Side-chain replacements in a nanobody directed at Aq_178

Target, the universal stress protein Aq_178 of Aquifex aeolicus: MKVLLVLTDAYSDCEKAITYAVNFSEKLGAELDILAVLEDVYNLERANVTFGLPFPPEIKEESKKRIERRLREVWEKLTGSTEIPGVEYRIGPLSEEVKKFVEGKGYELVVWACYPSAYLCKVIDGLNLASLIVK

Starting binder, a nanobody: AVQLQASGGGFVQPGGSLRLSCAASGFLNSDSFIGWFRQAPGKEREFVSYIKWGSDITYYEDSVKGRFTISRDNSKNTVYLQMNSLRAEDTATYYCAAINIDIEDDEVDDYWGQGTQVTVSS

The two are predicted to dock like this:
């Protein structure tokens, strides 16, 4: 059984969502993968291309470091270890990147970290997978 | 439409401090970025800092890290830039901007305030 935790740089991560993903994977004996979609990086890149706004050269690395720091904090609280699963990163629109990422990989559950519910309705409809929205 | 009013510029000696304010009127969604940009005479406009409206996610240009702090006050619909340890090279017109992102349409719109002058000289 495979479970996917989907994170973003666009919203503050929800410790609750990460906690549920870890706990469900443990209880189900499931493999947990982590995908981070860097929506803010994508949107700032678009602003640079569209309006000529400066694109901060370190924004991608800073976004990754922030996401991984938060994951390690939650992992330490839950397990006593800062060892986290590898994080896969994608830059692009959430629905497109998640759909491409899950294709052919055998995921049975997707856990969404603190996304606005209205935004997720369209994304979830396109996936044909069970979703858990944690607020 | 969003309207932005930047204020708080002035003259200061090197090592001094200033706090810029950016008051927003109109609607800002949680996906918006509000940030500061600056332009010195004869130079291109450069990014200084931004904050995401719906959270405390912030980014800083390298030359201002540790000296400048961006923050927001949701009750006043206002973003602040606290500038400490000011240097002559910080002299510029500072612009506040809101970058509104329509996630559904993959569109990016920007709104700019009038500039406020910051002058750092001995």
């Amino acid at each position: 059984m495979k479970v996917l935790l989907v994170l973003t740089d666009a919203y503050s991560d929800c410790e609750k969502a990460i906690t549920y993903a870890v706990n469900f994977s443990e209880k189900l004996g499931a493999e947990l993968d982590i995908l981070a979609v860097l929506e803010d990086v994508y949107n700032l890149e678009r602003a640079n291309v569209t309006f000529g706004l400066p694109f901060p050269p370190e924004i991608k690395e800073e976004s990754k470091k922030r996401i991984e720091r938060r994951l390690r904090e939650v992992w330490e609280k839950l397990t006593g270890s800062t060892e986290i699963p590898g994080v896969e990163y994608r830059i692009g629109p959430l629905s497109e990147e998640v759909k491409k990422f899950v294709e052919g990989k055998g995921y049975e559950l997707v856990v969404w970290a603190c996304y606005p519910s209205a935004y997720l309705c369209k994304v979830i409809d396109g996936l044909n997978l069970a979703s858990l929205i944690v607020k | 439409a969003v309207q932005l009013q930047a204020s708080g510029g002035g003259f200061v000696q090197p090592g001094g401090s200033l706090r810029l304010s950016c008051a927003a009127s109109g609607f800002l969604n949680s996906d918006s970025f509000i940030g500061w940009f600056r332009q010195a005479p004869g130079k291109e406009r450069e990014f200084v800092s931004y904050i995401k409206w719906g959270s405390d996610i912030t980014y800083y240009e390298d030359s201002v890290k540790g000296r400048f702090t961006i923050s927001r006050d949701n009750s006043k619909n206002t973003v602040y830039l606290q500038m400490n340890s000011l240097r002559a090279e910080d002299t510029a017109t500072y612009y506040c901007a809101a970058i509104n992102i329509d996630i559904e349409d993959d569109e990016v719109d920007d709104y700019w305030g009038q500039g406020t002058q910051v002058t750092v000289s001995s």

Numbering is sequential along each chain and follows no antibody scheme. At the starting site, binder framework residues F37, F47 and W112 join CDR3 in covering a hydrophobic stretch of the target (F51, L53, P54 and P56). The CDRs also reach target Y11, D40, R46, R66, Y119 and K122. Every structure and binding outcome described here is computed rather than measured. Each design derives from the best so far, called the reference, and is compared with it.

The starting binder is altered by I101T/E104W, and its predicted grip stays about the same. T101 keeps target N43 and adds A47, while W104 trades a salt bridge to target K122 for packing against K122 and Y119. The pose shifts, gains and losses perhaps cancel, and neither replacement is kept.

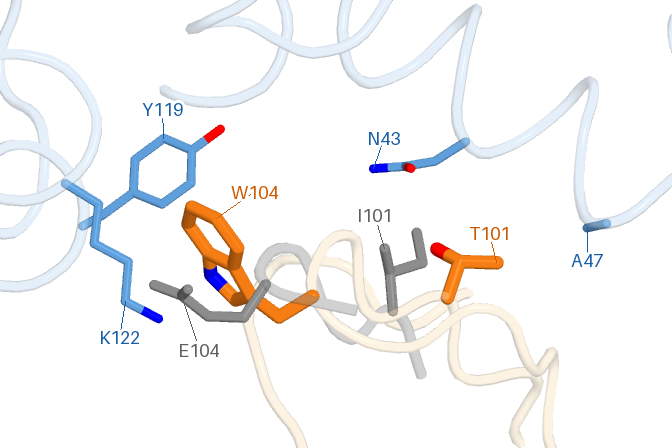
I101T/E104W, with old side chains gray, new ones orange, and target N43, A47, Y119 and K122 blue. In every panel, a dashed line is a polar contact in that particular model; only those that persist from model to model count as bonds in the text.

The D106I/D109Y variant is expected to lose affinity and is discarded. In the reference, D106 holds target R46 through a salt bridge and a backbone hydrogen bond, whereas D109 only grazes target F51. The variant cannot be placed reliably, so the lost charge pair is only a possible cause.

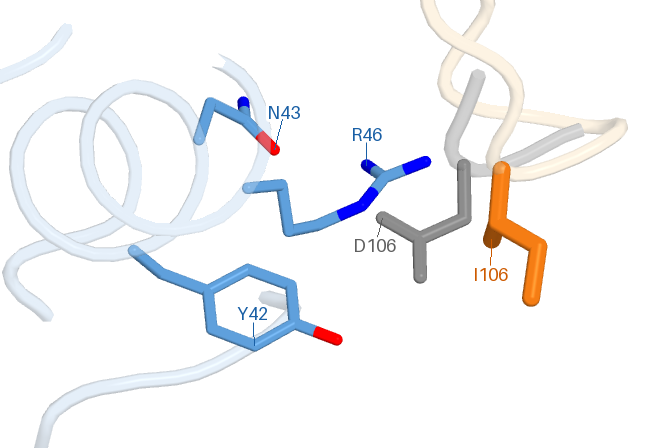
D106I beside target Y42, N43 and R46.

In predicted binding, I103R makes the binder far superior to the reference. Isoleucine rests against target Y119. Arginine preserves that contact, reaches target Y11 and forms a salt bridge with target E39. Its long, positively tipped side chain apparently suits a patch where aromatic rings adjoin an acid. This design becomes the reference.

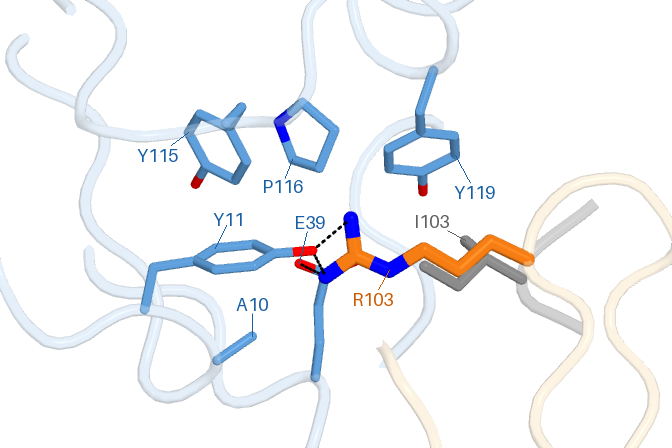
I103R among target Y11, E39, Y115 and Y119.

Through Y59N, the binder's modelled affinity falls. Tyrosine lies against target I59 and hydrogen-bonds to target S63 and R66. The shorter asparagine instead meets target P56 and the P54 backbone, in a shifted pose that separates binder F37 from target L53 and P54. These losses probably outweigh the new contacts, and tyrosine stays.

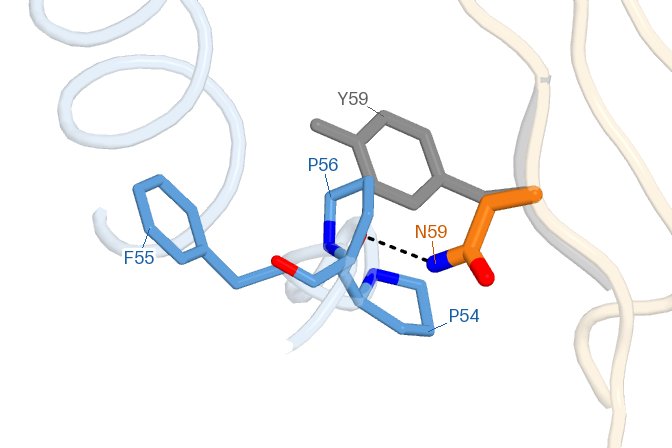
Y59N near target P54, F55 and P56, with the old binder superimposed on the new pose.

The replacement R103L loosens the computed grip. Leucine touches target E39 and Y119 but cannot form the salt bridge and no longer contacts target Y11. Hydrophobic bulk alone seems insufficient here, and arginine is retained.

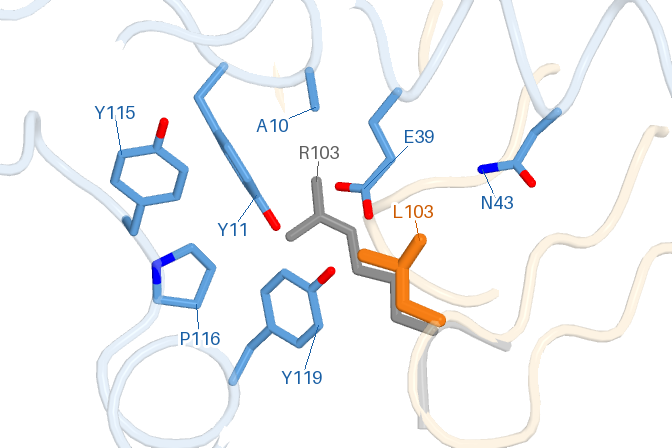
R103L with target Y11, E39 and Y119.

The F33Y/G54S variant is predicted to lose affinity and is dropped. Y33 keeps the phenylalanine's contacts with target D40 and L44 and adds a hydrogen bond to D40, while position 54 has no stable partner before or after. Elsewhere, despite some gains, binder F37, Y50 and R103 lose packing against target L53, L44 and Y11, respectively, which may explain the decline.

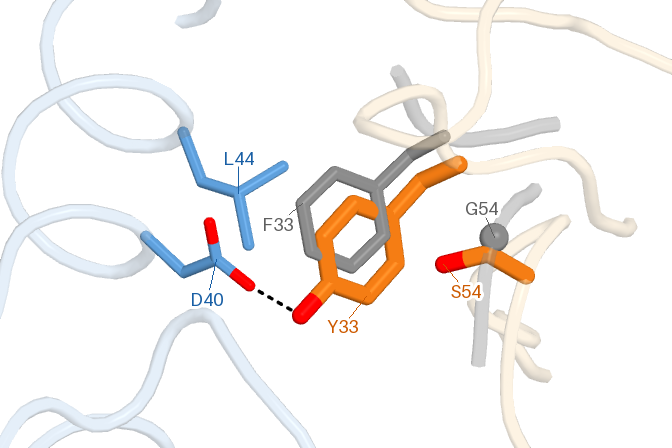
F33Y/G54S with target D40 and L44.

In modelled binding, S55W leaves the binder far inferior to the reference and is rejected. Serine makes no lasting target contact, and the variant yields no trustworthy pose. There may be too little room for an indole ring, although the contacts cannot establish this.

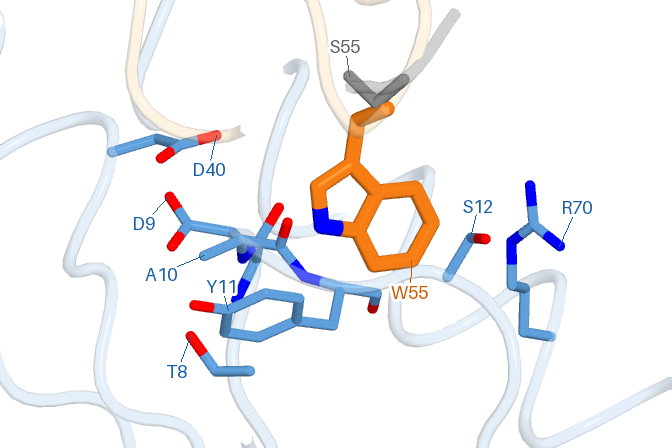
S55W near target D9, A10, Y11 and D40, with the old binder overlaid on the new pose.

The binder is modified through V108S/D110L, and its computed affinity holds roughly steady. Valine sits against target N43, R46 and F51, whereas serine merely brushes R46 and F51. Leucine keeps the aspartate's contact with target F51 and adds L53, possibly compensating. The reference is unchanged.

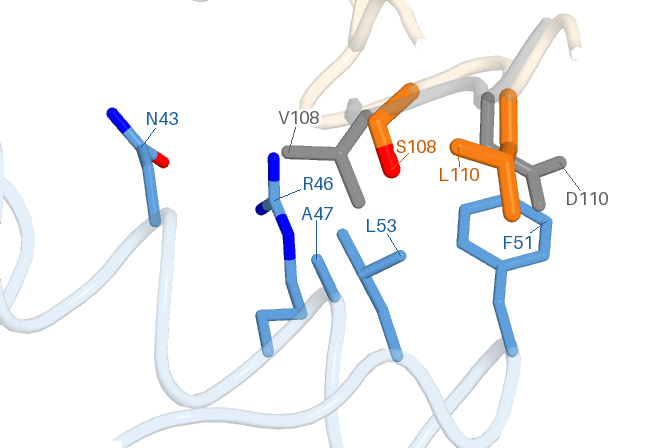
V108S/D110L with target N43, R46, F51 and L53.

Altering the binder by I57T/D110N tightens its predicted grip slightly. Position 57 leaves target Y11 and only skims target R66, while position 110 extends from target F51 to L53 as well. A neutral amide may be easier than a charge to accommodate beside these hydrophobic residues, but the replacements are not separated here. Both enter the reference.

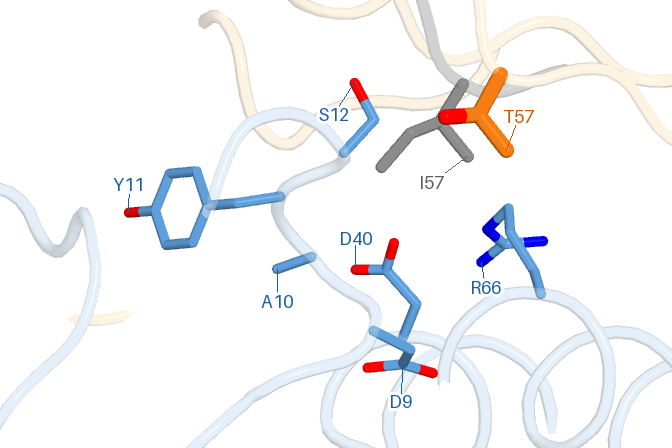
I57T near target A10, Y11 and R66.

The Y50L/Y59D variant is expected to gain affinity. L50 retains target L44 and exchanges P56 for F55. D59 still touches target I59 and turns the hydrogen bond with target R66 into a salt bridge. Binder F37 and F47 also gain contact with target F55. Charge pairing and closer hydrophobic seating may both contribute, and this design becomes the reference.

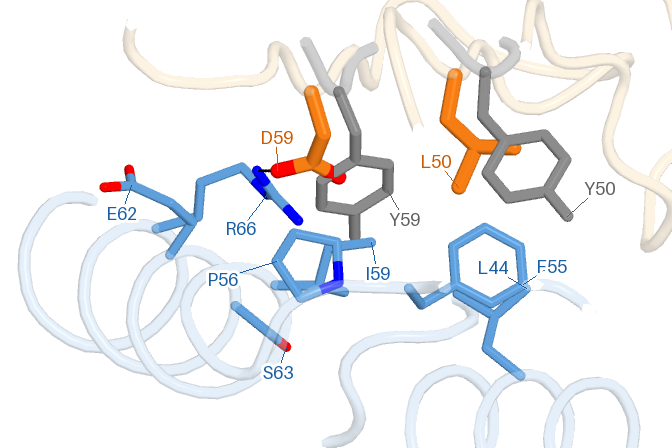
Y50L/Y59D with target L44, F55, I59 and R66.

By prediction, L50Y/N110D makes the binder far inferior to the reference, which stands. L50 had engaged target L44 and F55, and N110 target F51 and L53, but the variant has no dependable pose to compare. Both restored residues are tolerated in the starting binder, so their effect presumably depends on other positions, perhaps binder D59.

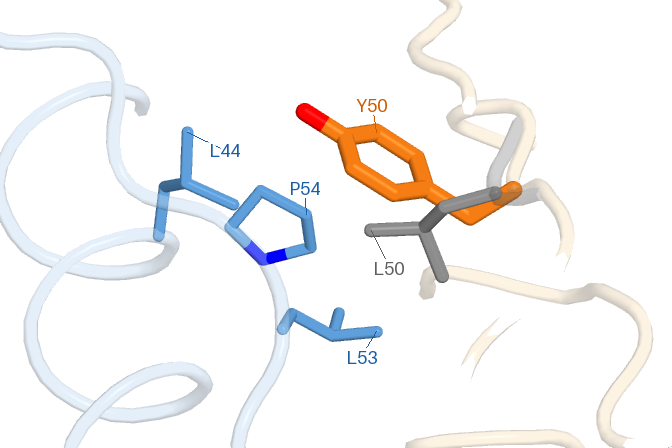
L50Y near target L44, L53 and P54, with the old binder superimposed on the new pose.

With D31Q/F33Y, computed affinity falls, and the pair is set aside. Q31 leans on target Y11 where aspartate made a hydrogen bond, and Y33 again adds a hydrogen bond to target D40. Binder F47 and D59 lose target I59, and the backbone hydrogen bond between binder T58 and target R66 disappears. Either replacement could be responsible.

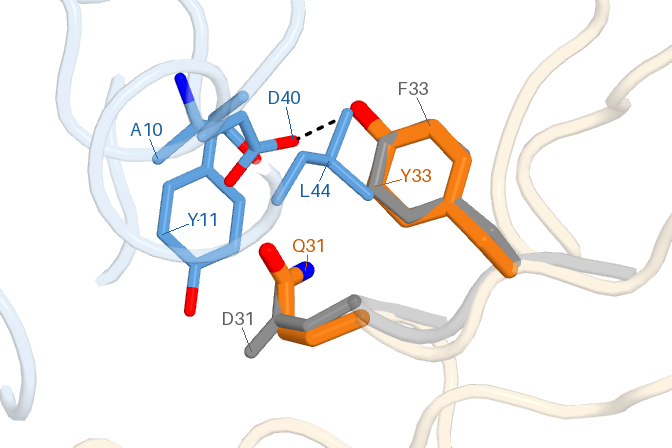
D31Q/F33Y with target Y11, D40 and L44.

The binder is altered by R103H/D106W, and its modelled grip loosens. R103 by now forms salt bridges with target E39 and D40 and contacts target Y11 and Y119, whereas histidine simply touches E39. W106 spreads across target E39, Y42, N43, P93 and Y119, keeping the backbone hydrogen bond to target R46 but forfeiting the salt bridge. Broader packing apparently cannot repay the lost charge pairs, and neither replacement is adopted.

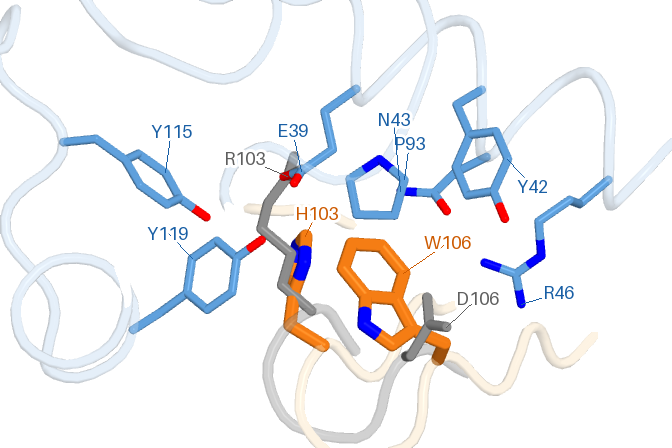
R103H/D106W with target E39, Y42, R46 and Y119.

The T57I variant is predicted to keep about the affinity of the reference. Threonine now rests against target R66, while isoleucine makes only glancing contact with target D9, A10 and R66. Threonine stays, but the tie hints that the earlier slight gain owed more to D110N.

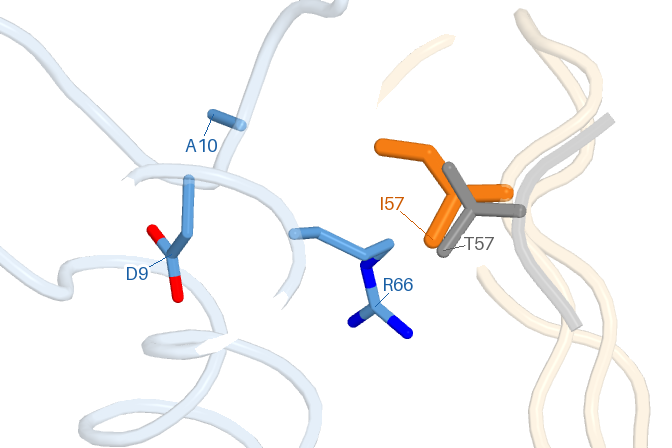
T57I beside target D9, A10 and R66.

In computed binding, F33Y/R103Y makes the binder inferior to the reference and is not kept. Y33 once more hydrogen-bonds to target D40. Y103 lies against target A118 and Y119, with a backbone hydrogen bond to the latter, but lacks arginine's salt bridges to target E39 and D40. The missing charge is a plausible cause, though Y33 may contribute.

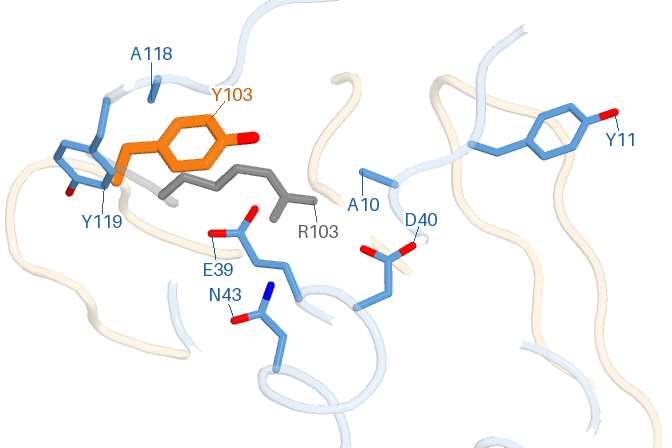
R103Y with target E39, D40, A118 and Y119.

The best design overall carries Y50L/I57T/Y59D/I103R/D110N: AVQLQASGGGFVQPGGSLRLSCAASGFLNSDSFIGWFRQAPGKEREFVSLIKWGSDTTDYEDSVKGRFTISRDNSKNTVYLQMNSLRAEDTATYYCAAINIDREDDEVDNYWGQGTQVTVSS

It is predicted to bind far better than the starting binder, and its interface is modelled with moderate confidence.

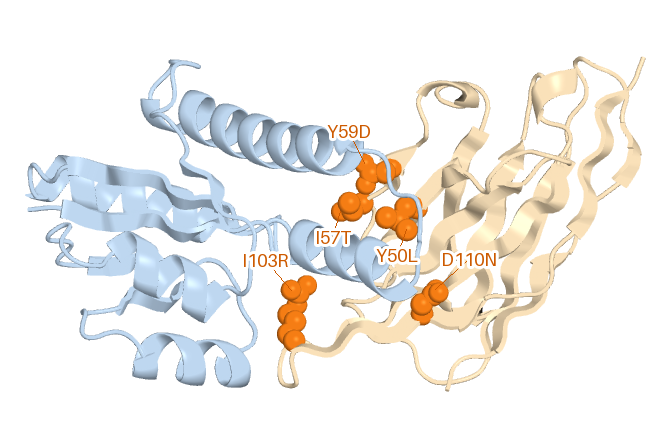
The final complex, with the target pale blue, the binder pale orange and side chains that differ from the start as orange spheres.

The predictions favor a binder that combines hydrophobic cover with matched charges. The clearest preference is arginine at binder position 103, facing target E39, D40, Y11 and Y119. Aspartates at binder positions 59 and 106 complement target R66 and R46, and binder L50 and N110 suit the hydrophobic surface of target L44, F51, L53 and F55, although this evidence comes from paired replacements. Binder F37, F47 and W112, never varied, supply aromatic cover for the target loop from L53 to P56, while binder position 57 accepts threonine or isoleucine. In the binder, the predictions disfavor giving up R103, placing tryptophan at 55 or asparagine at 59, and restoring Y50 and D110 together once D59 is present. More tentatively, they disfavor removing the charge at 106 or introducing tyrosine at 33, despite its added hydrogen bond.